Mutations in a minibinder against a Bacteroidota dehydratase

The target is a 3-hydroxymyristoyl/3-hydroxydecanoyl-(acyl carrier protein) dehydratase from Bacteroidota: MITKDILPFIPQRAPFVMIDALLYVDDTTARTSFKAKADNVFNEDGFLAEAGLLENIAQTAAVGAGYNALKQGKPAPLGYIAAVKNFEVFSLPAINSEFITEIVTTGHVMNMQLISGKIVLKEELIAQCEMRIFIEPEVS

The starting design is a 63-residue minibinder: RRYDFELAGPTIDADGNVTFEDSDITGTVRIAEYNPELNVLTALVEATDDDERLGVVLTLAVP

Backbone model:
């Protein structure tokens, strides 16, 4: 485990924070854990909705990029979802279930980060997607 | 189910309607949070493409 202090690495605040801990990070990979509580904005009838799983993947990429940037003495970058590709949800996790998300950076094109993400609950794949993320250039 | 959504270039109007550049996708804002330090709006947008709906959290620059 690396840290549970997530807020320095991402721009999102309540009610949109979807990461509890950063577990692993290197130049291409980030892994996180999350357990949604009943008051989570994505709670639908006791299960975490697809939108919450998608945001969890996006925030896992953001936390990884933020951690790597801060380690190099640079500010955490702003990222914007530009595309969601092949987003599949195989099952929705119940509220209070802890799941693990891993993203792998598959490429960079100009200001676009390309990632592949997977969510696992109790060693079972529950969701996956590919995502293009526009990384805002540093302006000041 | 498998989603493919192009979400670049989002524009939000005064009523909370969202459109995207070069896409048939439309959306409406359900919940939004403004970050004054970064001057960005984080919004849960219900994006629709024909019969498919997907909630997406988008970051929108505030003019």
């Amino acid at each position: 485990m690396i840290t549970k202090d997530i807020l320095p690495f991402i721009p999102q605040r309540a009610p949109f924070v979807m990461i509890d801990a950063l577990l692993y990070v290197d130049d291409t990979t980030a892994r996180t854990s999350f357990k949604a509580k009943a008051d989570n904005v994505f709670n639908e009838d006791g299960f975490l909705a697809e939108a919450g799983l998608l945001e969890n993947i996006a925030q896992t990429a953001a936390v990884g990029a933020g951690y790597n940037a801060l380690k190099q003495g640079k500010p955490a970058p702003l990222g914007y979802i530009a595309a969601v590709k092949n987003f599949e949800v195989f099952s929705l996790p119940a509220i209070n279930s802890e799941f693990i998300t891993e993203i792998v950076t598959t490429g960079h094109v100009m200001n676009m980060q390309l990632i592949s993400g997977k969510i696992v609950l109790k060693e079972e794949l529950i969701a996956q997607c590919e995502m293009r993320i526009f990384i805002e250039p540093e302006v000041s | 189910r498998r989603y493919d959504f192009e979400l670049a270039g989002p524009t939000i109007d005064a009523d909370g309607n969202v459109t995207f550049e070069d896409s048939d996708i439309t959306g409406t804002v359900r919940i939004a949070e403004y970050n004054p330090e970064l001057n960005v709006l984080t919004a849960l947008v219900e994006a629709t493409d024909d019969d498919e709906r997907l909630g997406v959290v988008l970051t929108l620059a505030v003019p």

The site has two main parts. Target residues A82 to F87 offer a strand edge, which binder residues 3 to 8 join through backbone hydrogen bonds. The binder's later strands cover a largely nonpolar surface formed by target loop residues P11, P15, F16, V41 and F42 and target helix residue L54. All structures and changes in binding described here are computed, not measured. Each trial mutates the parent, meaning the best design so far.

Trial 1 is L44->F, and one would expect this variant to bind more weakly than the parent. Binder L44, in strand 5, rests against target F16 and F42. Phenylalanine keeps both and reaches target A51, but binder Y3 loses target E50 and binder L54 loses target L54. The larger ring may shift the binder at a cost that new packing by its F5 and L7 does not repay.

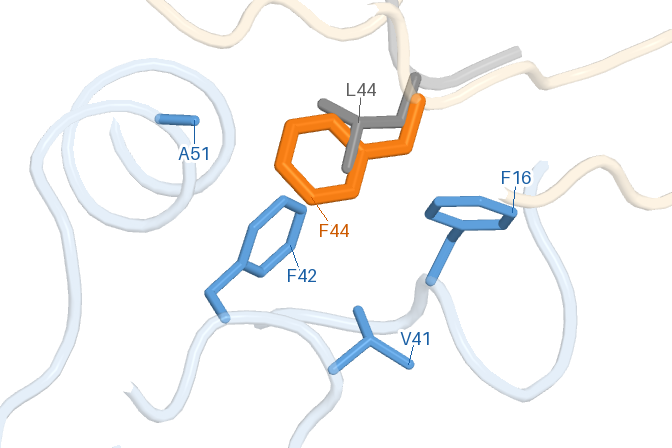
L44->F beside target F16, V41, F42 and A51, with the old side chain gray, the new one orange and target residues blue. Only one of the repeated predictions is pictured each time, with dashes for its possible hydrogen bonds; some don't hold up in repeat predictions, and the text doesn't count them.

In trial 2, Y3->A/E33->D/V57->L probably lowers affinity sharply, according to the model. Alanine keeps the backbone pairing of binder strand 1 but gives up tyrosine's hydrogen bond to target E50 and its packing against E50 and F87. The shorter binder D33, in strand 4, no longer reaches target P15, and binder L57, in strand 6, loses target F42. Any of these losses could contribute.

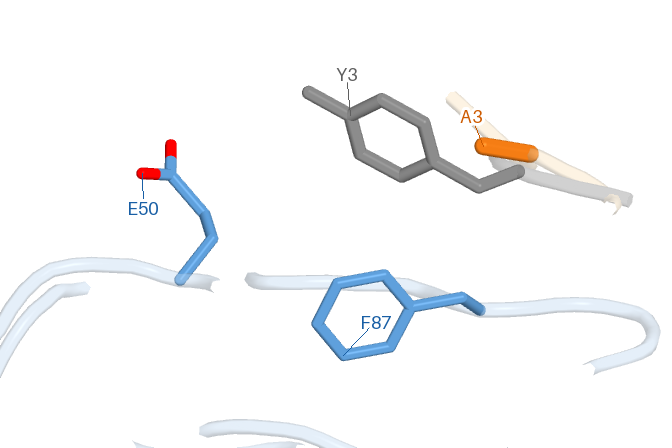
Y3->A with target E50 and F87.

Trial 3 makes E6->P/L38->V/V57->D, and predicted binding deteriorates severely. In the parent, binder E6 forms salt bridges with target K85 and R132, binder L38 touches target P11, and binder V57 sits against target F16, F42 and E55. The variant cannot be placed reliably. Proline may disrupt the pairing strand, while aspartate would bring a negative charge up against two aromatic rings and a glutamate.

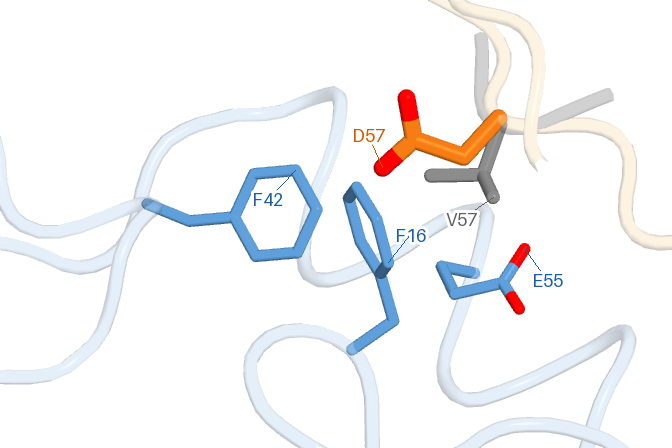
V57->D laid onto the parent's pose, with target F16, F42 and E55.

With Y3->R/F5->N/I31->D, the trial 4 variant is expected to bind far more weakly. It removes both aromatic residues from binder strand 1, which pairs with target V84, N86 and F87, and puts a carboxylate where binder I31 meets target F16 and V41. No dependable complex emerges, so lost nonpolar surface is only a plausible explanation.

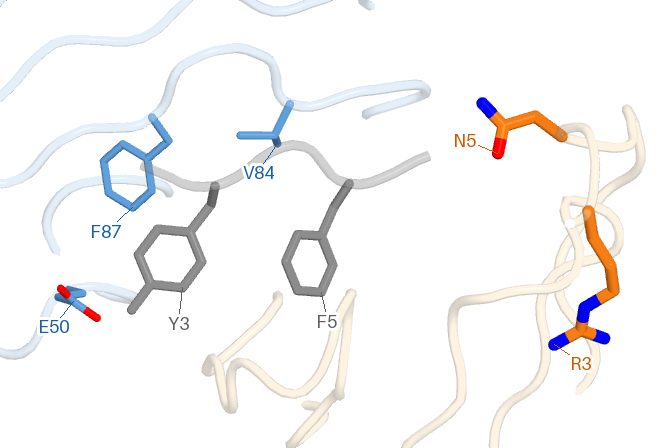
Y3->R/F5->N laid onto the parent's pose, with target E50, V84 and F87.

Trial 5, I31->A/N39->G/L54->N, is modelled as greatly lowering affinity. Binder N39 has no lasting contact in the parent, whereas binder I31 covers target F16 and V41, and binder L54 covers target L54 and F87. Shrinking one and making the other polar could weaken two hydrophobic patches at once, though the variant's position is too uncertain to tell.

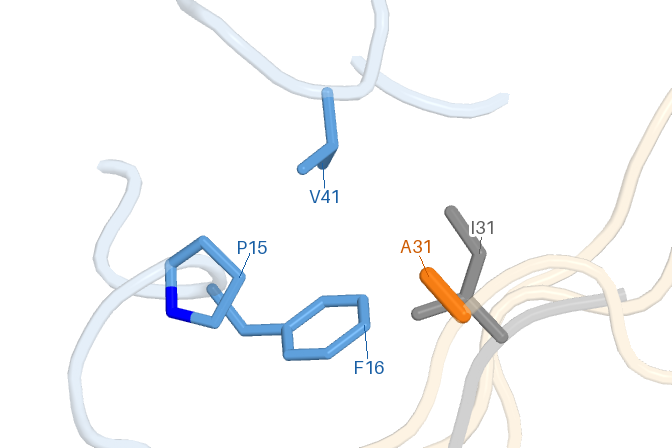
I31->A with target P15, F16 and V41.

For R2->E in trial 6, predicted binding declines relative to the parent. Binder R2, just ahead of strand 1, lies against target N86 and E88 and forms a salt bridge with the latter. Glutamate keeps the packing but sets two negative charges close together. Trading attraction for repulsion likely explains the decline, despite a new hydrogen bond from binder T59 to target Q12.

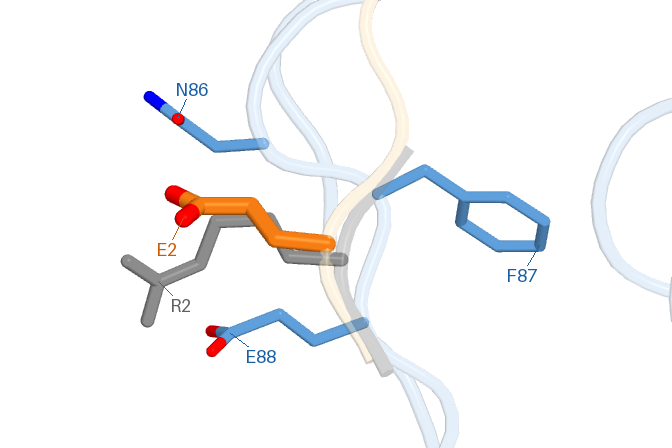
R2->E with target N86, F87 and E88.

Trial 7 combines E6->V/A8->L/E33->A, and one would expect weaker binding. Binder V6 forfeits the salt bridges to target K85 and R132 and only grazes target A82 and A83. Binder L8 still touches target A82 but lacks alanine's backbone hydrogen bond to it, and binder A33 keeps target F16 while losing P15. The trial cannot separate these effects.

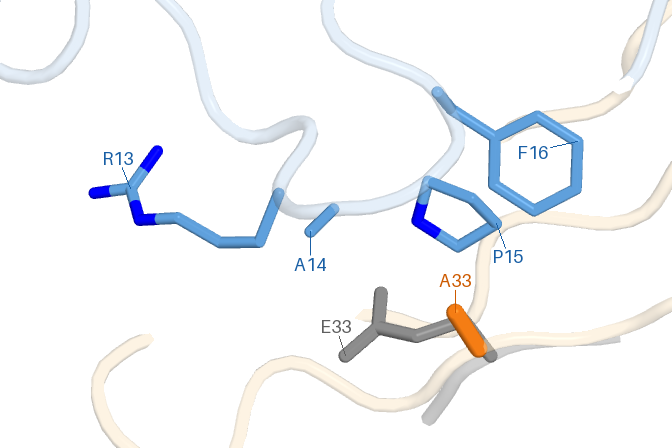
E33->A with target R13, A14, P15 and F16.

Trial 8 takes A8->L alone, which, per the model, probably boosts affinity. In the loop after binder strand 1, alanine touches only target A82. Leucine keeps the backbone bond there and extends to target Y80 and M112, good partners for a nonpolar side chain. Binder L7 also settles against target I81 and A82, and the backbone of binder G9 bonds to target Y80. These gains apparently outweigh packing lost at binder I31, V56 and T59, and suggest that trial 7 suffers from its other mutations or from the combination. This variant becomes the parent.

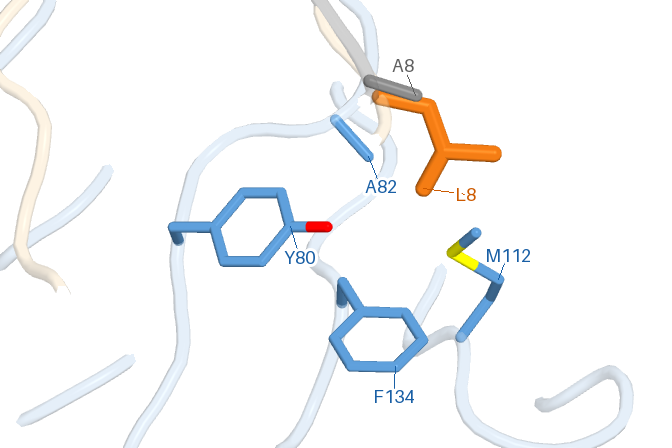
A8->L with target Y80, A82, M112 and F134.

With E33->Q in trial 9, computed binding deteriorates sharply. Glutamine retains glutamate's contacts with target P15 and F16, and adds packing against target R13 and a hydrogen bond to its backbone. Nothing local explains the drop. Farther away, binder Y3 loses target E50 and binder L8 loses target Y80, which may reflect a shift in how the binder sits.

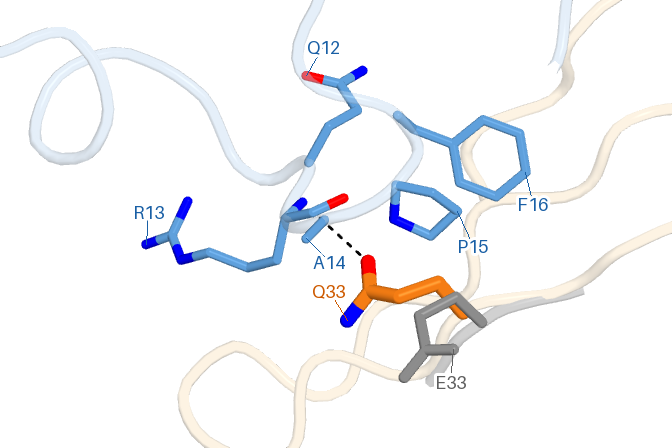
E33->Q with target Q12, R13, A14, P15 and F16.

Trial 10 is L54->F, a variant expected to bind much more weakly. The binder's strand 6 leucine fits against target L54 and F87, but phenylalanine finds no consistent contact. Binder F5 picks up target L54 and V84, while binder Y3, L7 and L8 each lose some packing. The spot seems to depend on shape as well as hydrophobicity.

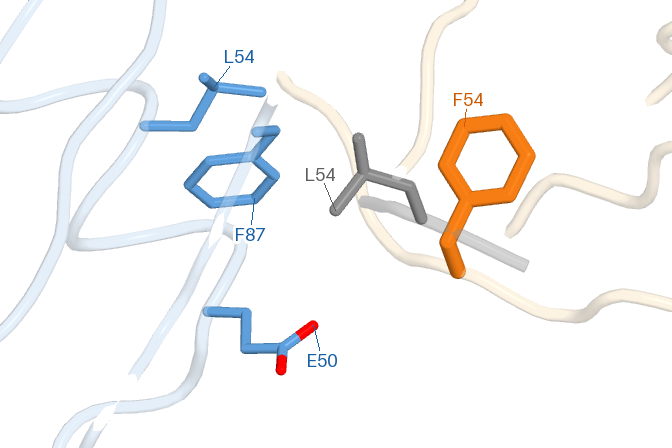
Binder L54->F with target E50, L54 and F87.

In trial 11, L7->H/L8->V/L38->R is predicted to lower affinity greatly. The parent's L7 and L8 together cover target Y80, I81, A82 and M112, and its L38 meets target P11. A more polar histidine, a shorter valine and a charged arginine could each suit these surfaces less well, but the model offers no trustworthy arrangement to inspect.

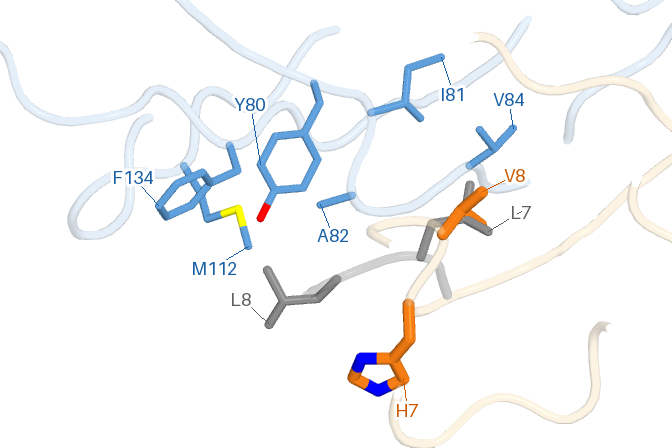
L7->H/L8->V with target Y80, I81, A82, V84, M112 and F134.

Trial 12 makes L54->D, and modelled binding falls far below the parent's, with no well-defined complex. Aspartate would have to shed water to take leucine's place against target L54 and F87, a likely penalty. Together with trial 10, this suggests that the position suits a medium-sized aliphatic side chain.

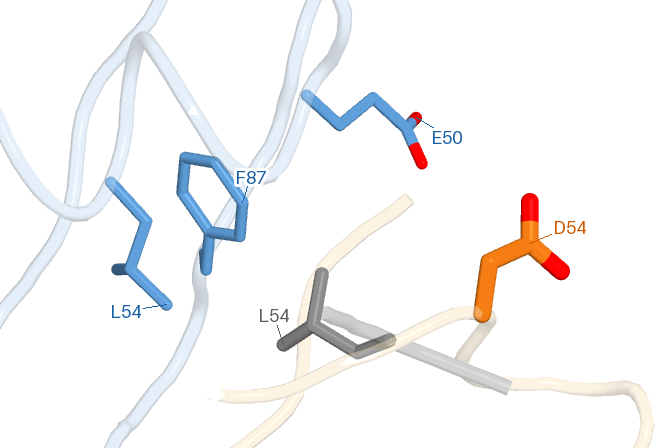
Binder L54->D laid onto the parent's pose, with target E50, L54 and F87.

Trial 13 is T42->S, and one would expect it to bind more tightly than the parent. This binder strand 5 residue touches target F16 both before and after losing its methyl group, and the one addition is binder E33 packing against target R13. Serine may let the target loop settle closer, though the contacts say little. S42 is carried forward with L8.

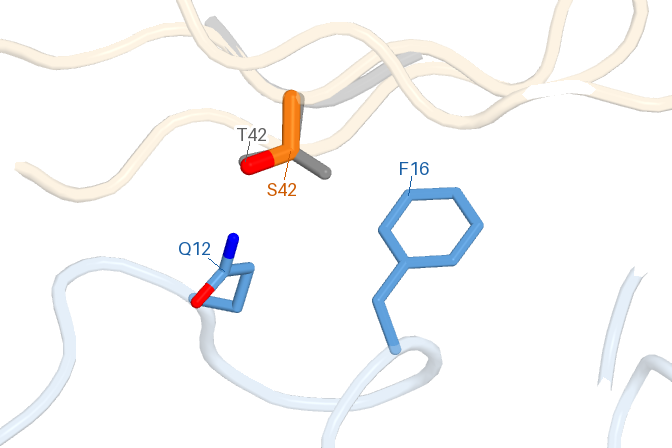
T42->S with target Q12 and F16.

In trial 14, Y3->R/N35->D/L54->D probably cuts affinity severely, per the model, and leaves the binder's placement unresolved. It replaces the tyrosine facing target E50 and F87, the asparagine bonded to the backbone of target P11, and the leucine facing target L54 and F87. Given trial 12, L54->D could suffice, so little can be concluded about the other two.

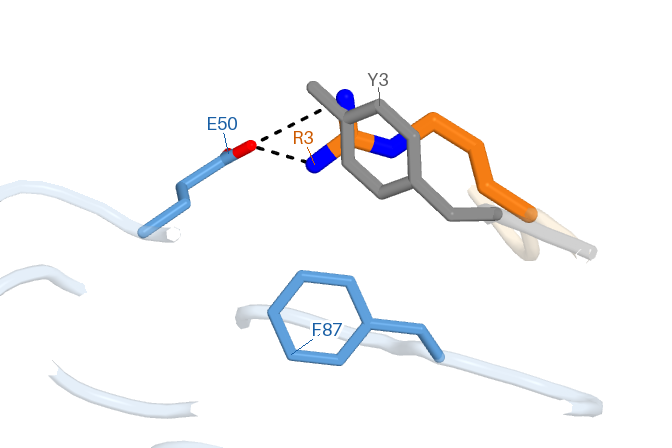
Y3->R with target E50 and F87.

For R1->S/E33->I/L60->Y in trial 15, predicted binding weakens. Binder position 1 only brushes the target either way. Binder I33 keeps target P15 and F16 but loses R13, and binder Y60 exchanges leucine's packing against target Y80 for a glancing contact with L78. Hydrogen bonds from binder G9, N35 and T59 also disappear, suggesting a looser fit around target Y80, P11 and Q12.

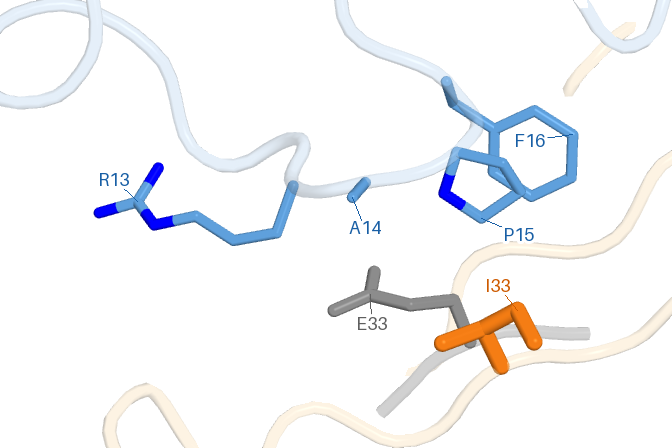
E33->I with target R13, A14, P15 and F16.

Trial 16, V57->W, is expected to bind far more weakly than the parent. Binder V57 nests among target F16, F42 and E55, and with tryptophan no credible binding position is found. The indole ring is probably too large for the space that valine fills.

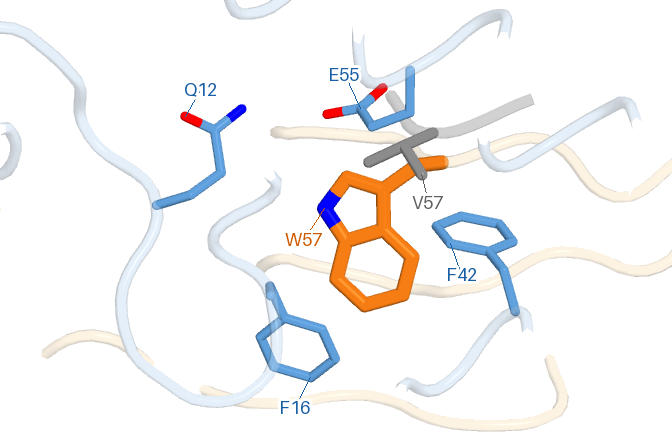
V57->W with target Q12, F16, F42 and E55.

Trial 17 applies E33->Q to the current parent, and the model suggests that affinity stays about the same. Glutamine keeps the contacts with target R13, P15 and F16 and again bonds to the R13 backbone, this time without the distant losses of trial 9. The two parents differ only by T42->S, so the effect appears to depend on that residue. The mutation is not kept.

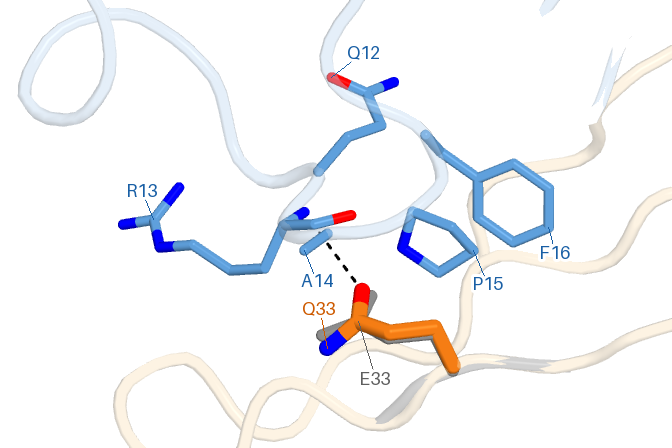
E33->Q beside target Q12, R13, A14, P15 and F16.

With I31->K/E33->Q/D50->G in trial 18, predicted binding improves. Binder I31 touches only target F16 in the parent, whereas lysine spans target P15, F16 and V41, presumably using its long hydrocarbon stem. Binder Q33 retains target R13, P15 and F16, binder loop position 50 has no lasting contact before or after, and binder T59 gains packing against target Q12. Since E33->Q alone is about neutral, K31 is a plausible contributor, but it is not separated from G50 or a joint effect. All three mutations are kept.

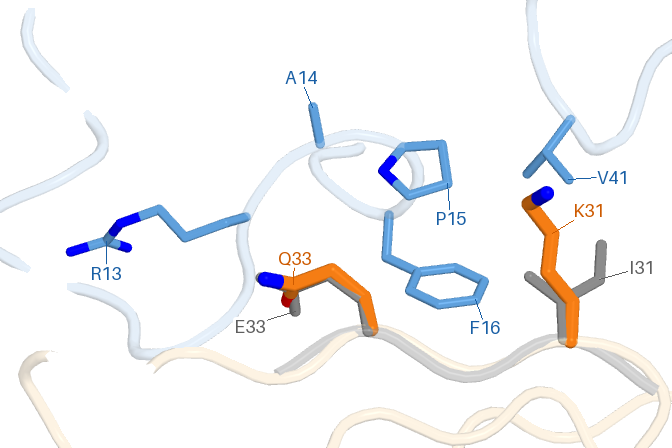
I31->K/E33->Q with target R13, A14, P15, F16 and V41.

The best design overall carries A8->L/I31->K/E33->Q/T42->S/D50->G and is predicted to bind far better than the start: RRYDFELLGPTIDADGNVTFEDSDITGTVRKAQYNPELNVLSALVEATDGDERLGVVLTLAVP

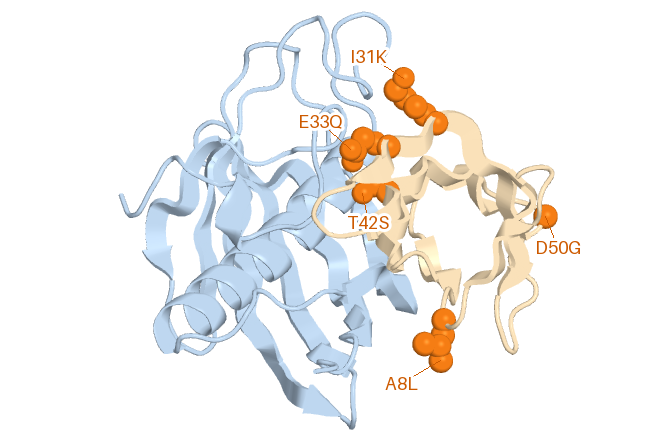
The whole final complex, with the target pale blue, the binder pale orange and side chains that differ from the start as orange spheres.

The predictions favor a binder that pairs its backbone with the target's A82 to F87 strand and complements the side chains around it. That means tyrosine at binder position 3 for target E50 and F87, glutamate at 6 for target K85 and R132, and leucines at 7 and 8 for the patch around target Y80, I81 and M112. Of these, only L8 is supported by a single mutation. An acidic residue at binder position 2, beside target E88, is disfavored.

On the nonpolar surface, the predictions favor modest aliphatic side chains: leucine at binder positions 44 and 54 and valine at 57. The aromatic replacements tried at all three lower predicted binding, as does aspartate at 54. Around target F16, they favor a small serine at binder position 42 and accept lysine at 31, with glutamate at 33, or glutamine once S42 is present.